On the lipid transfer protein STARD5 from Bos taurus, a helix near the amino terminus lies beside a short stretch of strand and several loops. An antibody Fv is modelled over this surface. All structures and changes in binding described here come from computation, not experiment.

The target sequence: MDLATAAQVSEAVAEKMLQYRRDKSGWKICREGNGVSVSWRPSVEFPGNLYKGEGIVNGTPEQVWDCVKPLAGTLRAQWDENVNSFEIIESLTDTLLFSRTTTPSAVMKLISPRDFVDLILVRTYEDGTISSNAANVEHPSCPPNPAYVRGFNHPCGCFCEPLPGEPNKTSLVTFFQTDLSGYLPQSVVDSFFPRSMAGFYANLEKAVKKFFG

The starting Fv: VH: QVQLQESGPGLVRPSQTLSLTCTVSGYSISSGYSWSWVRQPPGRGLEWIGYIYYSGSTTYNPSLKSRVTMLRDTSKNQFSLRLSSVTAADTAVYYCARLEVTLRGVVYFDYWGQGSLVTVSS VL: DIQMTQSPSSLSASVGDRVTITCRASQDISSYLNWYQQKPGKAPKLLIYRASSLQSGVPSRFSGSGSGTDFTFTISSLQPEDIATYYCQQSYSTPYTFGQGTKVEIK

Predicted starting complex, target first:
């Protein structure tokens, strides 16, 4: 996929992410605590749920971004228990790239390891917000691998936002709508994502302290 | 209902500039999609010329890039094609078309104009 | 540029026959291939996108398959209204390119 085609696709994904960020209605809280809320609504992209995580992280926007960025030099795989590996398959620009992510087994091995092939765009905004915007694509270098169940990320990512007047705190808003594929009980899927998102924020708080504290 | 309509001269002399306009109704060309030109020489296959993105950026077929300019007039909801230094090889039916981009990386032409034959002849 | 080669260039079949058209890409394009129908004097119409997905409003007798470099378009039971030229088109990379077309006629 050339730069022109990938730019169009990734711009469409990023615009959808902005729509999710701006839409204040229709969200139902499914998990709340420790300064983090996880909300959901039905996905319009697939027969599953769109999840939103919201939390304030103790760290500058740059520190938080270094921990979560889906780019070269990320710290993400060192601390995120849901990321076994993150591999850049092809970079079109410093902020537009193809990746393959693998996940460990989860929920007492009820969820076997998955891999995800995504097109990723990083945007910077005038207020200092940085967003990651990802969605499933195919890539000739990443055919299906029988060691993994191929998962599908519908538009997902995060908004890493400065807080006015609070330079050492960051608002992190996350969106996930992931088709894990395979034959999984819906109740397992529906409990897994909110728990994992809450755990992500807890582990991120620890990671920021570890790497920058 | 989205509709696209080509307009412009049906005859152009060699070495001159071919100029076509696509008028779009039912959707604002600055609100989404890419807006494309595709041509088909008589009895031949289809050739993509280029598109203009809804934000205004352009991408052209490298085989034609040195001779192609695409512009838009958002106040008239129109986009245009200029192809300079034409030869008989540029004789074709010219289509304007909307390029859909899905969130799954798929790109296709979903709405087309009826086509306009442009003959390059002295 | 990615070249798309269709086969055959033309075919004749009877109503009710199964019709198969192939398309080969000069490089791996994953499943980023579309199929269009063009009736005489008309603009092309999208039938299949992403190798196998049927566009809304297209009859189920049309189908597509394949990935990588080799793709197949099938009409399960040819109808009189299916007389047209059919084009594959890769959407993997610009310039977006079309096959040379396959003309389908009724015997």
């Amino acid at each position: 996929m050339d730069l022109a085609t990938a730019a169009q696709v990734s711009e469409a994904v990023a615009e959808k992410m902005l729509q999710y960020r701006r839409d204040k209605s229709g969200w139902k809280i499914c998990r709340e605590g420790n300064g983090v809320s996880v909300s959901w609504r039905p996905s319009v992209e697939f027969p599953g749920n769109l999840y939103k995580g919201e939390g304030i992280v103790n760290g500058t926007p740059e520190q938080v971004w270094d921990c979560v960025k889906p780019l070269a030099g990320t710290l993400r795989a060192q601390w995120d228990e849901n990321v076994n590996s993150f591999e850049i398959i092809e970079s079109l620009t410093d902020t537009l790239l193809f990746s393959r992510t693998t996940t460990p087994s989860a929920v007492m091995k009820l969820i076997s390891p998955r891999d995800f092939v995504d097109l990723i765009l990083v945007r910077t905004y005038e207020d200092g917000t940085i967003s990651s915007n990802a969605a499933n694509v195919e890539h000739p270098s990443c055919p299906p691998n029988p060691a993994y169940v191929r998962g599908f990320n519908h538009p997902c990512g995060c908004f890493c936002e400065p807080l006015p007047g609070e330079p050492n705190k960051t608002s992190l808003v996350t969106f996930f709508q992931t088709d894990l594929s395979g034959y999984l009980p819906q109740s397992v899927v529906d409990s897994f994502f909110p728990r994992s998102m809450a755990g992500f924020y807890a582990n991120l708080e620890k990671a920021v302290k570890k790497f920058f504290g | 209902q989205v509709q696209l309509q080509e307009s412009g001269p049906g005859l152009v002399r060699p070495s001159q500039t071919l100029s076509l306009t696509c008028t779009v109704s039912g959707y604002s060309i600055s609100s989404g999609y890419s807006w494309s030109w595709v041509r088909q020489p008589p009895g031949r296959g289809l050739e993509w010329i280029g598109y203009i993105y809804y934000s205004g950026s352009t991408t052209y077929n490298p085989s034609l890039k040195s001779r192609v300019t695409m512009l838009r007039d958002t106040s008239k909801n129109q986009f245009s094609l200029r192809l300079s230094s034409v030869t008989a090889a540029d004789t074709a039916v010219y289509y304007c078309a909307r390029l859909e981009v899905t969130l799954r990386g798929v790109v296709y032409f979903d709405y087309w104009g009826q086509g306009s034959l442009v003959t390059v002849s002295s | 540029d990615i070249q798309m080669t269709q086969s055959p260039s033309s075919l004749s079949a009877s109503v009710g026959d199964r019709v198969t058209i192939t398309c080969r890409a000069s490089q791996d394009i994953s499943s980023y291939l579309n199929w269009y129908q063009q009736k005489p004097g008309k603009a092309p119409k999208l039938l299949i996108y992403r190798a196998s997905s049927l566009q809304s409003g297209v009859p189920s007798r049309f189908s597509g398959s394949g990935s990588g470099t080799d793709f197949t378009f099938t009409i399960s039971s040819l109808q009189p209204e299916d007389i047209a030229t059919y084009y594959c088109q890769q959407s993997y990379s610009t310039p977006y390119t079309f096959g040379q077309g396959t003309k389908v006629e009724i015997k």

Numbering runs sequentially along each chain, and residues not identified as heavy-chain or light-chain belong to the target. At the start, the heavy chain covers the helix from Q8 to K16, while the light chain holds M1, D2, T5, E138 and P140. Each variant is compared with the working design, the best so far.

Pairing heavy-chain V106T with light-chain Y96W is predicted to be strongly deleterious. The tryptophan keeps the tyrosine's hydrogen bond to T5 and adds packing there, while the threonine only grazes V9. Heavy-chain Y51, however, loses its hydrogen bond to Q8. The larger ring may disturb that region, though neither swap is tested alone.

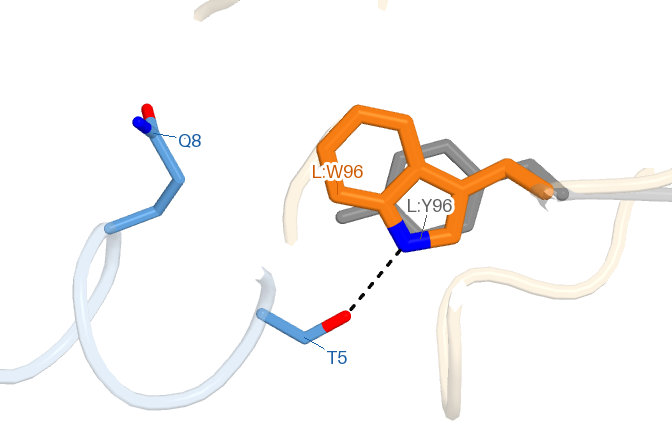
Light-chain Y96W near T5 and Q8, with the old side chain gray, the new one orange and target residues blue. Here and below, any dashes link polar atoms that lie close in one sampled model; the discussion ignores those that don't recur across predictions.

Heavy-chain L103M and V106T together are predicted to be neutral. Methionine covers the same patch as leucine, formed by A12, V13, K16 and P155, and the threonine makes no lasting contact. The salt bridge from light-chain R50 to E138 is lost, and the starting Fv remains the working design.

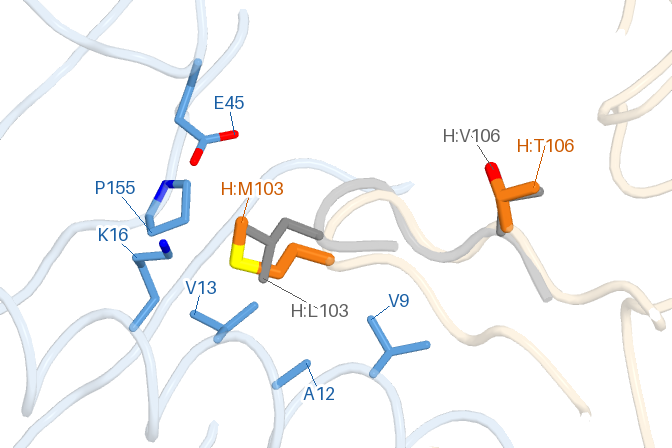
Heavy-chain L103M and V106T with V9, A12, V13, K16 and P155.

The single swap heavy-chain R104Y is predicted to be beneficial. Arginine only brushes E45, N136 and H154, whereas tyrosine lies against A135, N136, F152, H154 and P155 and hydrogen-bonds to H154. A flat ring with a polar tip probably suits this partly aromatic surface better than a flexible, charged chain. This variant becomes the working design.

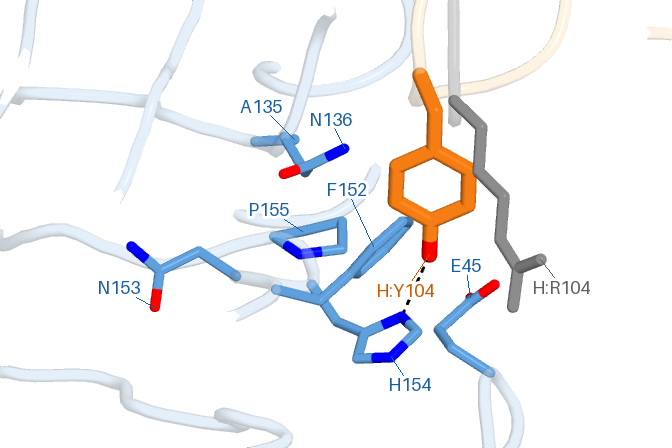
Heavy-chain R104Y among A135, N136, F152, H154 and P155.

A variant carrying heavy-chain T102P and V106T is predicted to be deleterious. A faint contact with V9 disappears at the first position and appears at the second, which explains little. Proline restricts the backbone and removes an amide hydrogen, so it may fit the shape of this loop, CDR-H3, poorly.

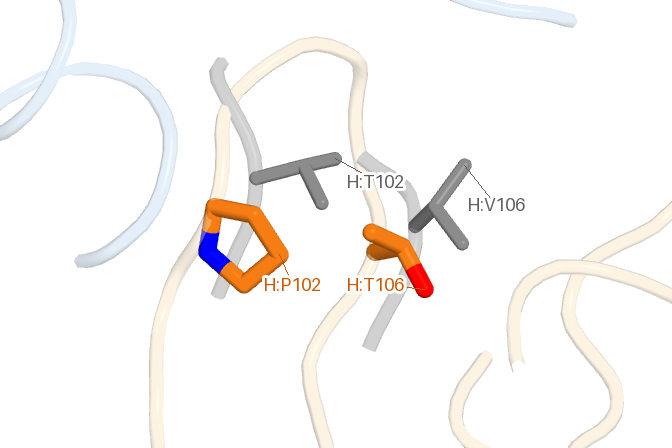
Heavy-chain T102P and V106T, with no target residue near enough to draw.

Combining heavy-chain G105A with V106T is predicted to be deleterious, though with some doubt. Glycine skims M1, V9 and V137, alanine settles against V9, and the threonine has no stable partner. The neighbouring heavy-chain Y104 loses its packing with N136, suggesting that even a methyl group here may nudge the loop.

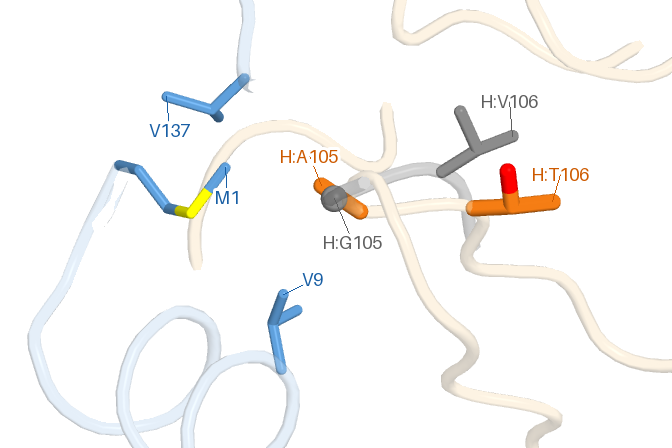
Heavy-chain G105A and V106T beside M1, V9 and V137.

Heavy-chain S55R, E100T and L103Y, made together with light-chain Q55E, are predicted to be beneficial. Where serine had no steady partner, arginine forms salt bridges with E11 and E15, although it also nears the like charge of R123. Tyrosine keeps the leucine's contacts and reaches E45 with packing and a hydrogen bond. Heavy-chain Y53 gains a hydrogen bond to E11, and the other two swapped positions engage nothing before or after. Charge pairing with the helix is a plausible contributor, but the credit cannot be divided. All four swaps enter the working design.

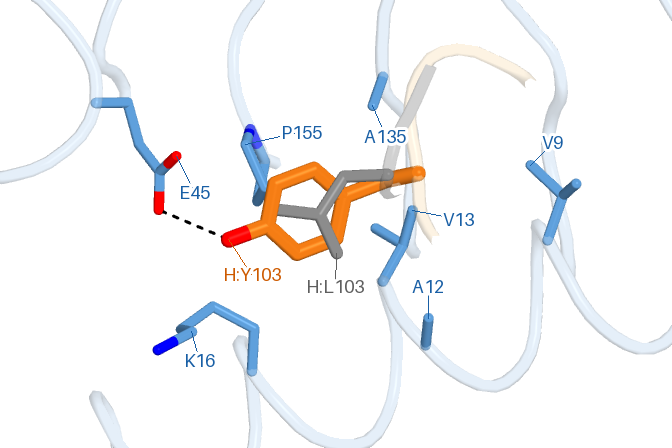
Heavy-chain L103Y with A12, V13, K16, E45 and P155.

With heavy-chain T102D, Y103L and V106T, the net effect is predicted to be neutral. Aspartate grazes V9 and A12 as its predecessor did, and the new threonine finds no partner. Leucine gives up E45, and light-chain R50 loses its salt bridge to E138, so neither contact seems indispensable in this setting.

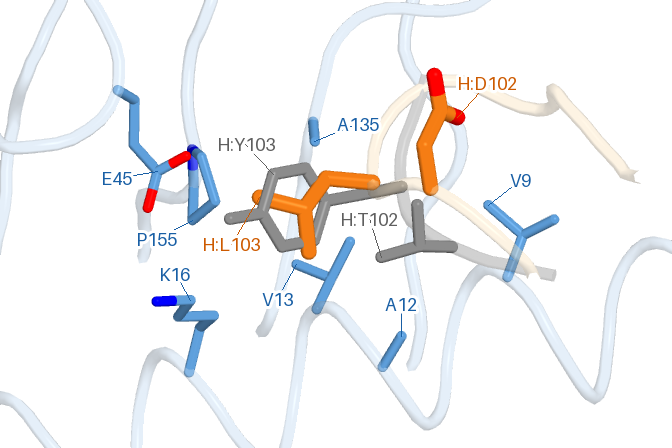
Heavy-chain Y103L and T102D with V9, A12, K16, E45 and P155.

When heavy-chain Y103L and V106T come with light-chain S30N, the result is predicted to be deleterious. Leucine again loses E45, and the threonine stays unengaged. Asparagine extends the serine's contact with E138 to H139 and P140, but light-chain Y32 leaves M1, and light-chain S93 loses its packing and hydrogen bond with D2. The wider contact on the loop may come at the expense of the amino terminus.

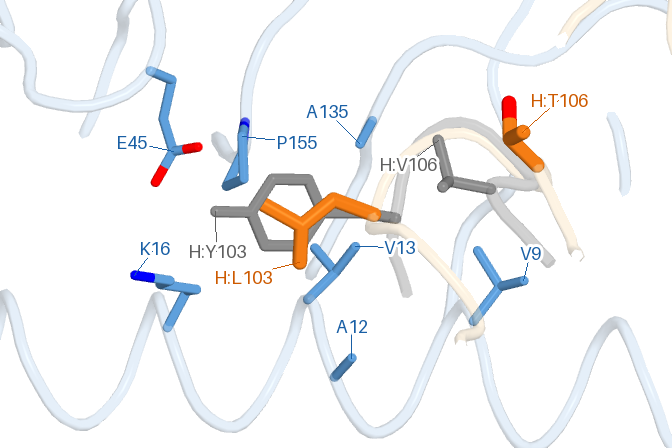
Heavy-chain Y103L and V106T near V9, A12, V13, K16 and E45.

Heavy-chain T100Q with Y103L is predicted to be deleterious. Neither threonine nor glutamine contacts the target steadily, and leucine forfeits E45. Elsewhere, heavy-chain Y53 loses its hydrogen bond to E11 and light-chain Y32 leaves M1. These losses may outweigh any relief as heavy-chain R55 parts from R123.

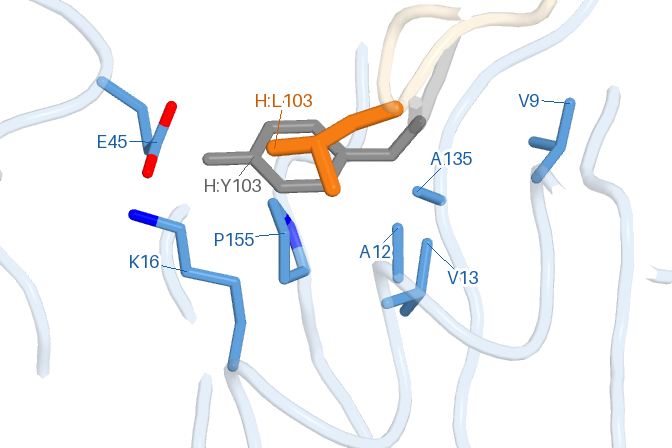
Heavy-chain Y103L beside A12, V13, K16, E45 and P155.

The pair heavy-chain Y103M and light-chain S91T is predicted to be slightly beneficial. Methionine retains A12, V13, K16 and P155 without E45, and threonine drops the serine's marginal contact with T5. Heavy-chain R55 is no longer close to R123, while light-chain S93 stops packing against D2. The contacts offer no clear reason for the small gain. Both swaps join the working design.

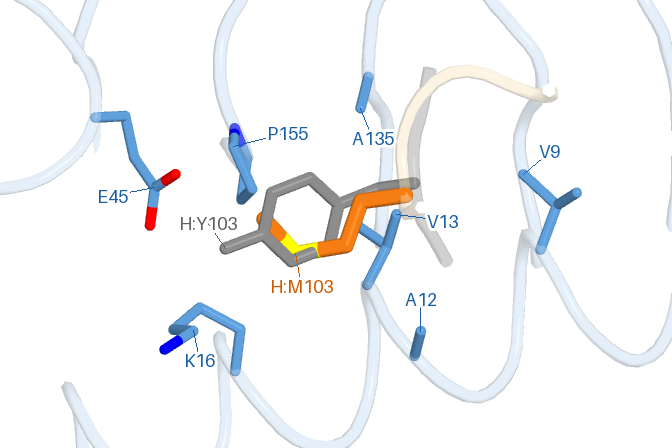
Heavy-chain Y103M with A12, V13, K16, E45 and P155.

Introducing heavy-chain T100Q, M103F and V106T is predicted to be neutral. Phenylalanine adds E45 to the methionine's contacts, and the other two positions remain without steady partners. Heavy-chain R55 nears R123 again, and light-chain S93 regains its packing with D2.

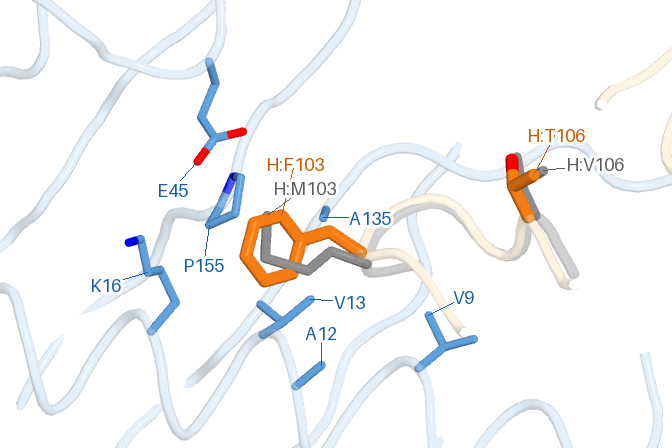
Heavy-chain M103F and V106T near A12, V13, K16, E45 and P155.

Heavy-chain M103Y plus V106T is predicted to be neutral as well. Tyrosine adds packing with E45, this time without a hydrogen bond, and the threonine adds no contact. The same changes at R123 and D2 recur. Reaching E45 with a ring appears to bring little advantage.

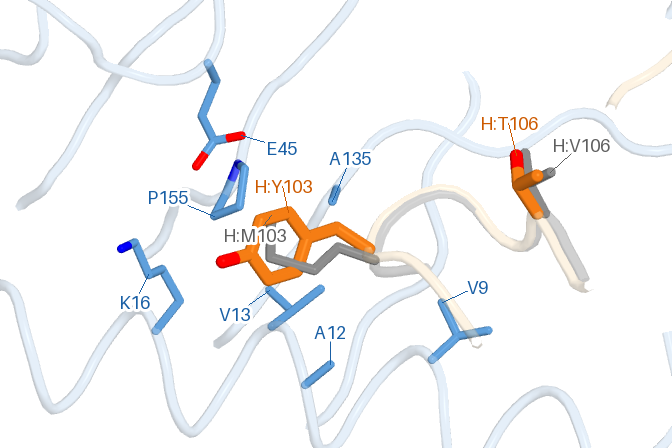
Heavy-chain M103Y and V106T with A12, V13, K16, E45 and P155.

For heavy-chain T100Q, M103L and V106T, the predicted effect is neutral. Leucine keeps A12, V13 and P155 but not K16, and the other swapped residues stay unengaged. Heavy-chain V101 loses its packing with V9, and the changes at R123 and D2 appear once more. The interface seems to absorb these small rearrangements.

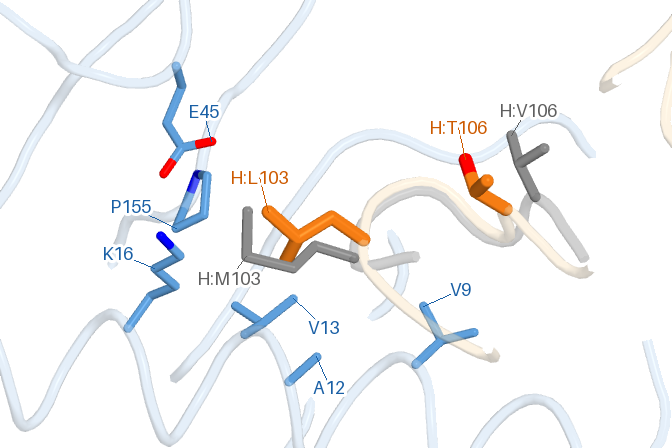
Heavy-chain M103L and V106T beside V9, A12, V13, K16 and P155.

A variant combining heavy-chain G105I with light-chain S30H and Y92V is predicted to be strongly deleterious. Isoleucine replaces the glycine's faint contacts with packing against V9 and A135, and histidine adds P140 to the serine's E138. Valine keeps packing against M1 and gains a backbone hydrogen bond with D2, but loses the tyrosine's contact with P140 and its hydrogen bond to the M1 backbone.

The whole Fv also shifts. Heavy-chain Y51 loses its hydrogen bond to Q8, heavy-chain V101 leaves Q8, and heavy-chain R55 stops packing against E11 and nears R123. New contacts from heavy-chain Y54 to E15 and heavy-chain L99 to Q8 apparently do not compensate. Added bulk in CDR-H3 and the missing tyrosine are both plausible causes.

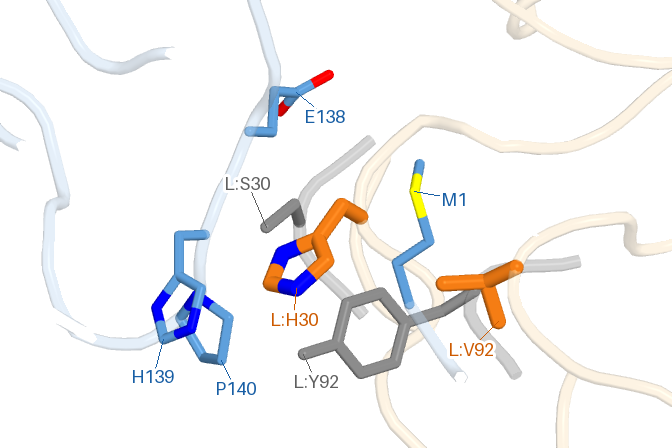
Light-chain Y92V and S30H with M1, E138, H139 and P140.

The best design overall carries heavy-chain S55R, E100T, L103M and R104Y with light-chain Q55E and S91T. Together, these swaps are predicted to be strongly beneficial relative to the start, and the interface is modelled with confidence.

Its sequence: VH: QVQLQESGPGLVRPSQTLSLTCTVSGYSISSGYSWSWVRQPPGRGLEWIGYIYYRGSTTYNPSLKSRVTMLRDTSKNQFSLRLSSVTAADTAVYYCARLTVTMYGVVYFDYWGQGSLVTVSS VL: DIQMTQSPSSLSASVGDRVTITCRASQDISSYLNWYQQKPGKAPKLLIYRASSLESGVPSRFSGSGSGTDFTFTISSLQPEDIATYYCQQTYSTPYTFGQGTKVEIK

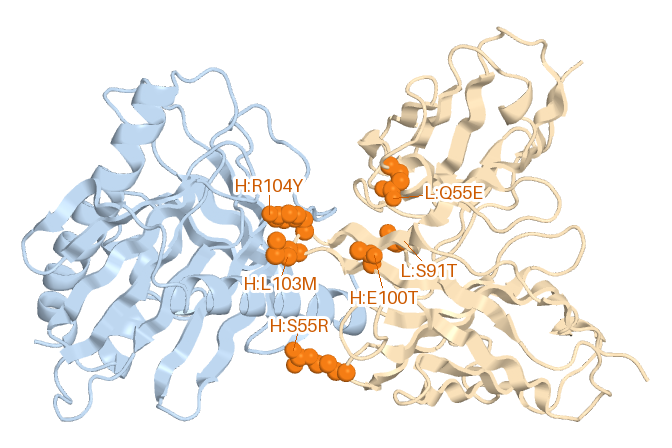
The final complex, with STARD5 pale blue, the Fv pale orange and the side chains that differ from the start as orange spheres.

The predictions favor, most clearly, a tyrosine at heavy-chain 104 that lies against F152 and P155 and hydrogen-bonds to H154. Heavy-chain 103 suits a sizeable, largely nonpolar side chain over A12, V13, K16 and P155, with little to separate methionine, leucine, phenylalanine and tyrosine. Arginine at heavy-chain 55 complements E11, although its benefit is seen only alongside other swaps.

Around these positions, the favored design keeps hydrogen-bonding side chains at heavy-chain S34 and Y51 for Q8 and heavy-chain Y53 for E11, with nonpolar heavy-chain V101 against Q8 and V9. Light-chain S31, Y32 and R50 give E138 polar and positive partners, and light-chain Y92, T94 and Y96 hydrogen-bond to M1, D2 and T5.

On the evidence of combined swaps, the predictions disfavor proline at heavy-chain 102 and probably anything larger than glycine at heavy-chain 105. In the light chain, they disfavor tryptophan at 96, valine at 92, and asparagine or histidine at 30. Extra local packing appears to be worth little when established contacts elsewhere are lost with it.